The surface we are looking at belongs to a DUF4158 domain-containing protein from Gammaproteobacteria. It is a patch of helices and loops, where charged, polar and hydrophobic side chains lie close together, and our binder is a helical miniprotein of 63 residues.

Here is the target: MAIKNELSILTKAEQLDLYSPPLLSLEQQRLYFTPNEIELTELKSIRLRNHRCYFIALLGYFKSKPVILSPSFNLIFDDMQFISTQVQGGKGIRPFSINKMQRDRIYQRILRLLNYQKWDESLHFAPLYEHLVMVGKAWLEPRYLFDAAAEYLATHRIAIPKYTALLQIVGGDKLIIPFC

And here is the starting design: MSLEEYARELFERMKKDPEFAEEVLKPFSPEDQESIRRFLQSPSPRFARLGIRKLARLLARLQ

Co-folded model of the target and the binder:
Amino acid sequence: MAIKNELSILTKAEQLDLYSPPLLSLEQQRLYFTPNEIELTELKSIRLRNHRCYFIALLGYFKSKPVILSPSFNLIFDDMQFISTQVQGGKGIRPFSINKMQRDRIYQRILRLLNYQKWDESLHFAPLYEHLVMVGKAWLEPRYLFDAAAEYLATHRIAIPKYTALLQIVGGDKLIIPFC
Amino acid sequence: MSLEEYARELFERMKKDPEFAEEVLKPFSPEDQESIRRFLQSPSPRFARLGIRKLARLLARLQ
């Protein structure tokens, strides 16, 4: 019998919900896409209007859930129109390309502004694992442990890593080892 | 009537009443207030639940 990582803790729909841009109501668009004073100052150092709009979008998404996203323009088209016309004032925005390096620099700004750290296994794995061992003593259930991991990371201002990284910590055959 | 159930009821009212939300959050640090406000409106059920649990823990500390 082979036990593989495809024994998922979360359904495909739950994974998609966690790792995709949220669908926002108009009120939520206003909440998440309105920069504060410090964020407005940061925007001044982003010279291209398209990049400023994209920064506002990614910043807003990160405020709603601390996951690093790389959405296609089509996926976030409506939010980009709202940002371009209602937040930045002006005309709508057309599709544009942005490379990985530019997106990574945008996230460096976002993480700094929100006082978040990017997931770093060497720094964060052991403390998170130790926390989950303690939680598991009270309730050893994979979905509960996954929720506890997400809560721990958000509480400690650590961006949520990819699903496979969390699955390695929470799931797998070795979940039993601390409780033998 | 657990503290988490109470926090959930407060959260639902806070979503509808900004003045009530301000009064509930007033005793907490600016950082905690901002964190709760971010999750209050989150469309993600998972992160909305985190907001409720955080509010419950903060309320417990006032007790």

No experiment stands behind these structures or outcomes; all are computed predictions. Each candidate edits the binder and is compared with the working design, meaning the best so far. We begin with a design that has no reliable placement on the target.

Our first candidate changes P to N at position 43, in the loop between the binder's third and fourth helices, where the proline has no dependable partner. Under this variant, interaction with the target is predicted to be disfavoured. The placement stays uncertain, so contacts cannot tell us why.

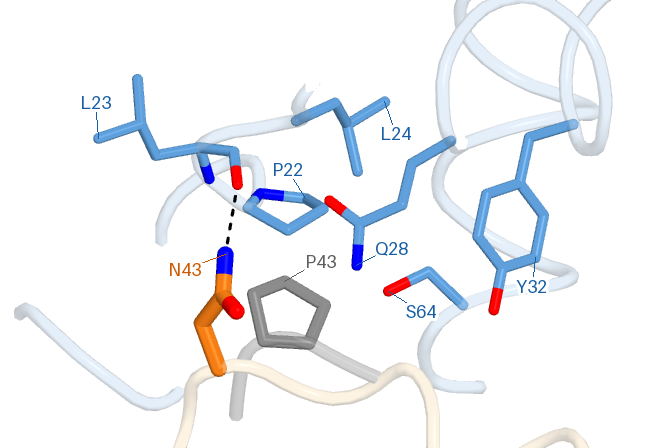
P to N at position 43 near target P22, Y32 and S64, with the old side chain gray, the new one orange and target residues blue. Dashes in these pictures mark polar contacts in a single prediction; the text follows the consensus of the predictions, so the two can differ.

Next comes F to S at position 47, in the fourth helix, again with no contacts we can trust. Relative to the working design, the edit weakens the predicted association. Serine gives up a large hydrophobic surface, which may matter, but neither design has a settled position.

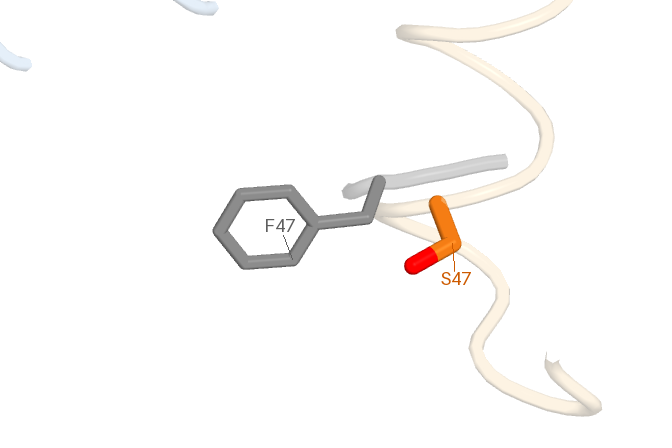
F to S at position 47, with the old binder laid onto the new pose and no target residue near enough to draw.

Now take R to M at position 38, in the third helix, with S to I at position 42, in the loop. Neither old residue has an established partner. Should the binder carry both, its affinity is expected to fall. Polar groups give way to greasy ones, but we have no credible interface and cannot separate the edits.

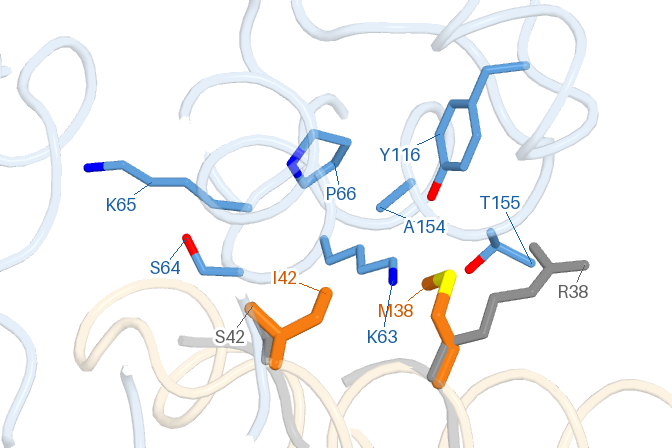
R to M at position 38 and S to I at position 42, the old binder overlaid on the new pose, near target S64, Y116 and A154.

This candidate pairs F to N at position 39, in the third helix, with R to K at position 53, in the fourth, both without assignable contacts. As a result of the pair, predicted affinity is lost. The binder still has no convincing place to sit, and the cause remains open.

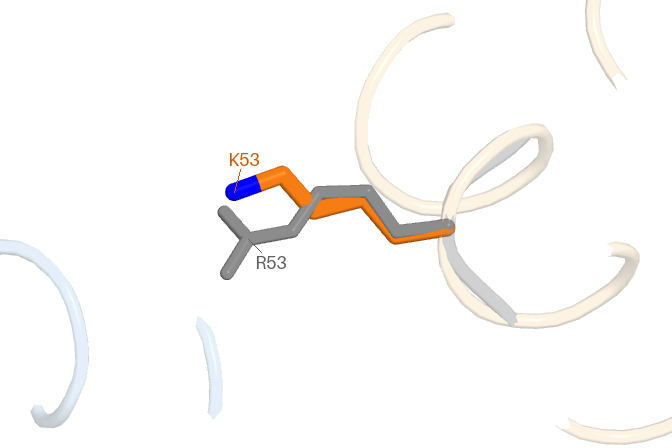
R to K at position 53, the old binder overlaid on the new pose, with no target residue in drawing range.

Consider R to N at position 38 with L to E at position 50, in the fourth helix. What the old residues touch is again uncertain. Due to these edits, the modelled interaction is undermined. Both make the binder more negative, though without a trustworthy placement that is only a possible explanation.

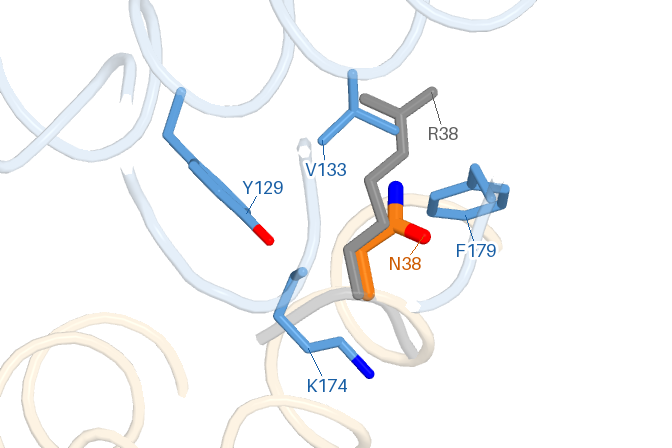
R to N at position 38, the old binder overlaid on the new pose, with target Y129, V133, K174 and F179.

We turn to P to Q at position 43 with R to N at position 49, in the fourth helix, neither with a known partner. Under this variant, interaction is computed to be disfavoured. No reliable contacts emerge to explain it, and the start remains our working design.

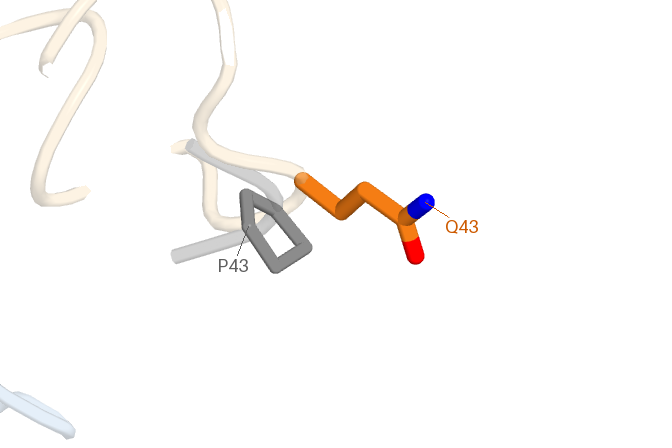
P to Q at position 43, the old binder overlaid on the new pose, with no target residue close enough to show.

Now we change E to D at position 34, in the third helix, where the glutamate has no defined contact. Under this variant, interaction with the target is predicted to be favoured. The binder takes up a credible position, with its D34 forming a salt bridge to target R157. Aspartate keeps the charge on a shorter, less flexible arm, which may suit that pairing. We carry this edit forward.

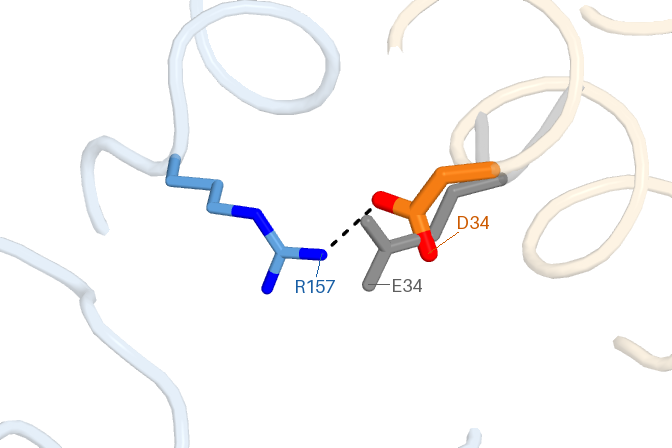
E to D at position 34, the old binder overlaid on the new pose, with target R157.

Back in the loop, we try S to N at position 44, where the serine hydrogen bonds to target D17. Relative to the working design, the edit leaves the predicted association about the same. Asparagine also bonds to D17, so one donor apparently stands in for another. The working design keeps its serine.

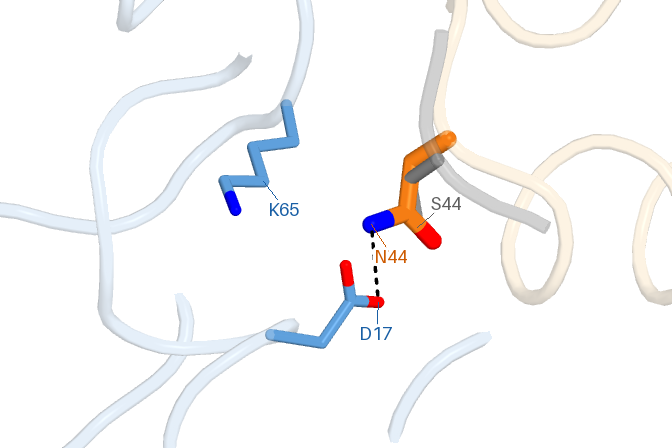
S to N at position 44, beside target D17 and K65.

The next candidate combines R to Q at position 38 with R to L at position 57, in the fourth helix. Binder R38 hydrogen bonds to target Y116 and the backbone of A154, and lies against target R157 despite their like charges. Binder R57 forms a salt bridge with target E151. Should the binder carry both edits, its affinity is expected to fall. Its placement becomes uncertain again, plausibly because those polar anchors are gone, though we cannot divide the blame.

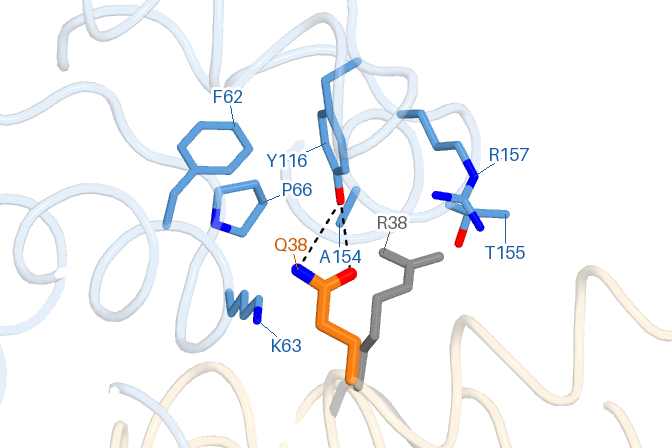
R to Q at position 38, with target Y116, A154, T155 and R157.

Here is P to N at position 43 again, now in a binder carrying D34. The proline rests against target P22, Y32 and S64. With this edit, the binder is predicted to hold the target far more firmly. Its N43 stays against Y32, hydrogen bonds to it through the binder's backbone, and also bonds to S64. Replacing proline frees a backbone NH and adds a polar side chain, which probably suits these hydroxyl-bearing partners. The same edit hurt the starting design, so its value depends on context. It joins the working design.

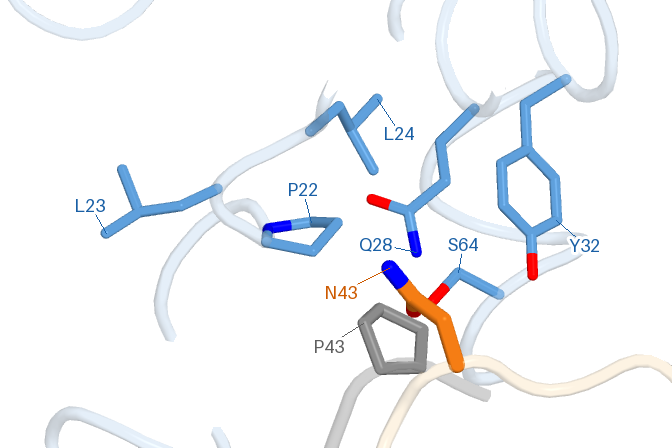
P to N at position 43, with target P22, L24, Y32 and S64.

We now combine S to N at position 44 with P to E at position 45, at the start of the fourth helix. At this stage the serine leans on target K65, and the proline has no persistent contact. As a result of the pair, predicted affinity is gained. Binder N44 keeps the K65 contact and hydrogen bonds to target D17, while binder Q41 settles against target K63. The new E45 finds no lasting partner. The added bond may help, but this asparagine was neutral in an earlier design and the glutamate could act indirectly, so neither gets sole credit. Both go forward.

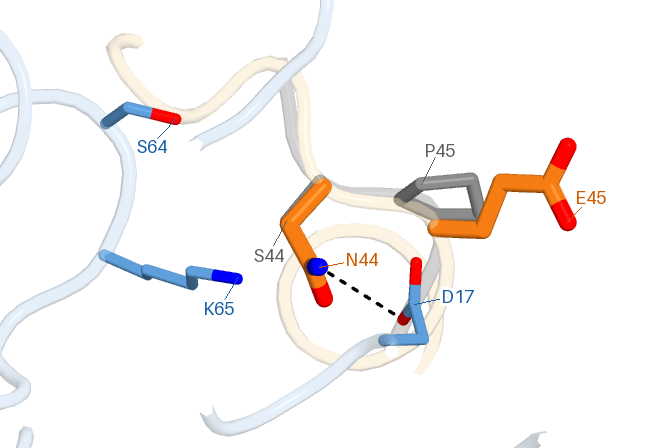
S to N at position 44 and P to E at position 45, with target D17, S64 and K65.

Take R to L at position 38. The arginine now hydrogen bonds to target Y116 and the backbones of A154 and T155, still lying against R157. Due to this edit, the modelled interaction is undermined. Leucine merely rests on target A154. The binder also loses the salt bridge from D34, and its S35 and K54 let go of target T155. A hydrocarbon side chain cannot replace those hydrogen bonds, which seem to steady the neighbouring contacts too.

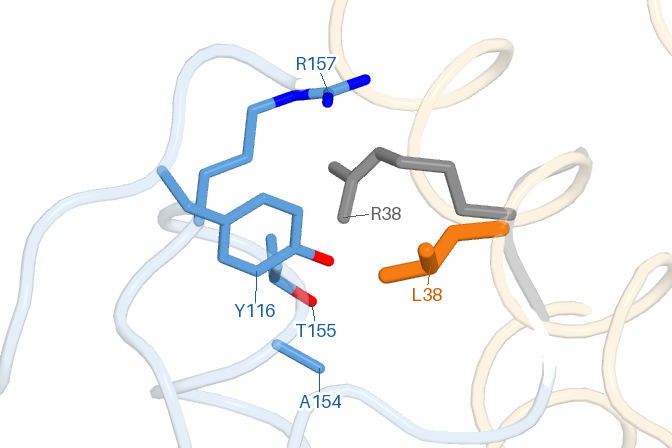
R to L at position 38, with target Y116, A154, T155 and R157.

Next is N to Q at position 44, where the asparagine bonds to target D17 and touches K65. Under this variant, interaction is predicted to be strongly disfavoured. Glutamine stays against K65 and bonds to it in place of D17. Binder Q41 leaves target K63, and binder R46 loses its salt bridge with target E14. The amide is the same, so the extra length is the likely problem.

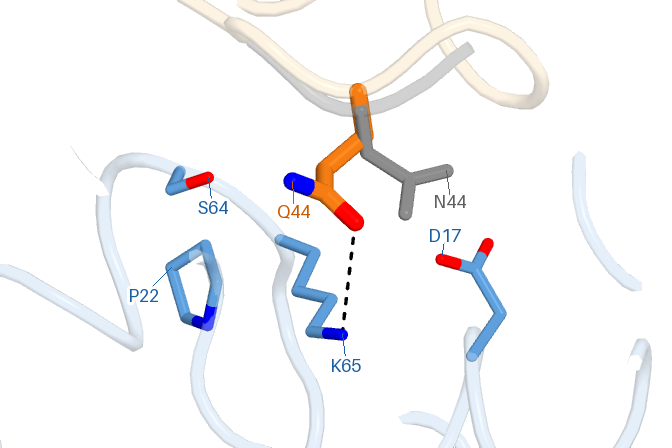
N to Q at position 44, with target D17, P22, S64 and K65.

This candidate joins N to P at position 43 with K to I at position 54, in the fourth helix. The asparagine bonds to target Y32 and S64, and the lysine to target T155. Relative to the working design, the pair greatly weakens the predicted association. Proline sits against target P22 and L24, isoleucine finds no stable partner, and the binder shifts. Its S35 moves from target T155 to R157, its R38 leaves target Y116 for Y32 and K63, and its D34 salt bridge breaks. The earlier result at position 43 makes proline a suspect, but the isoleucine may contribute.

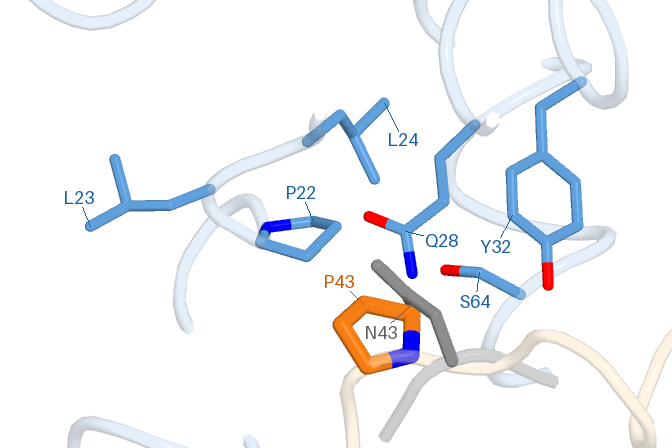
N to P at position 43, with target P22, L24, Y32 and S64.

Now try R to F at position 38, replacing the arginine that bonds to target Y116, A154 and T155. Should the binder carry this edit, its computed affinity falls sharply. The ring lies against target K65 and P66 instead. Like leucine, it has no side-chain donor, which suggests that bulk alone cannot serve this site.

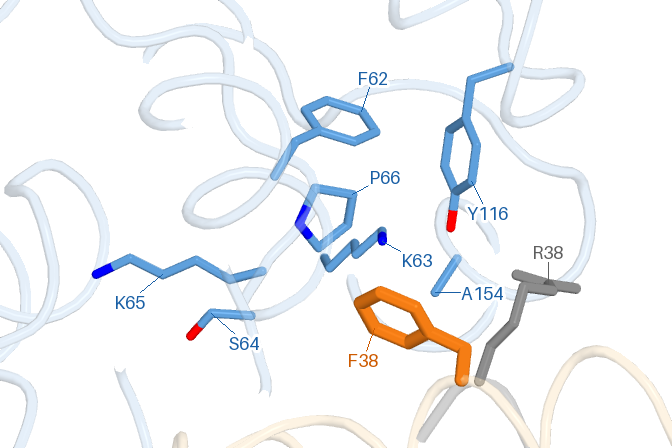
R to F at position 38, with target K65, P66, Y116 and A154.

Consider R to Q at position 57, where the arginine pairs with target E151. With this edit, the binder is predicted to hold the target less firmly. Glutamine only grazes E151, binder R53 loses its salt bridge to target D147, and binder K54 its bond to target T155. A long, positive side chain here probably helps keep this stretch of helix seated.

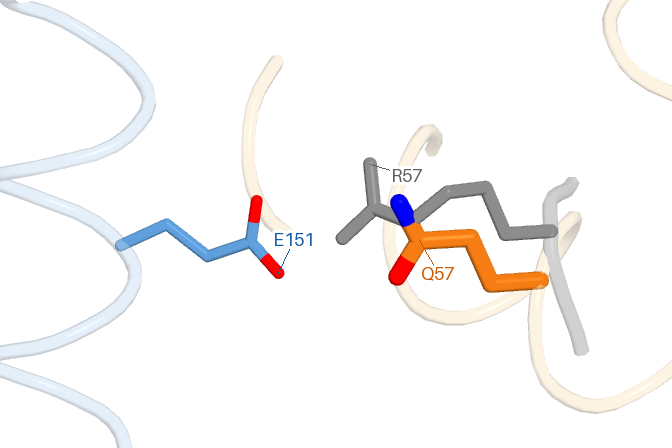
R to Q at position 57, with target E151.

The best design overall therefore carries E to D at position 34, P to N at position 43, S to N at position 44 and P to E at position 45. Its predicted binding is far better than the start's, and its interface is modelled with confidence.

Here is its sequence: MSLEEYARELFERMKKDPEFAEEVLKPFSPEDQDSIRRFLQSNNERFARLGIRKLARLLARLQ

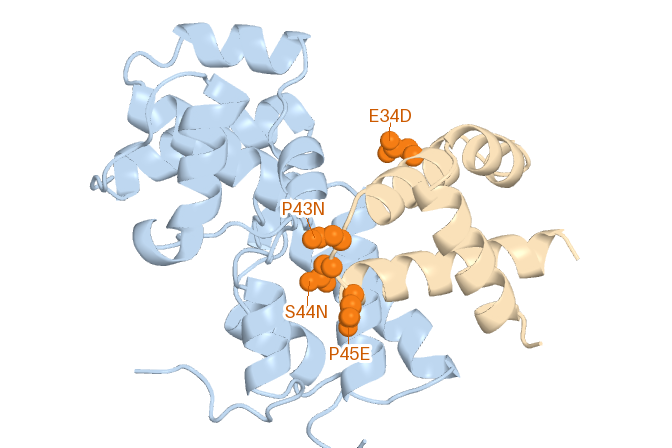
The whole final complex, with the target pale blue, the binder pale orange and side chains that differ from the start as orange spheres.

So what does this target want? On the binder's third helix, the predictions favour a short acid at 34 for target R157, and arginine at 38 to bond with target Y116 and the backbone of A154 and T155. In the loop, with D34 in place, they favour asparagine at 43 for target Y32 and S64. Asparagine at 44 reaches target D17, though its benefit appears only in the candidate that also brings glutamate at 45.

Along the fourth helix, the favoured design sets arginines at 46, 49, 53 and 57 against the target's acidic E14, D147 and E151, and lysine at 54 against target T155. Hydrophobic contact comes from binder F47, on target L18, P66 and I160, and from binder F39 and L50, around target A150, E151 and A154. Those hydrophobic roles are read from the final model, since their edits come before the binder has a reliable placement.

Once this interface is in place, the predictions argue against hydrophobic replacements at 38, proline at 43, a longer amide at 44 and loss of the positive charge at 57.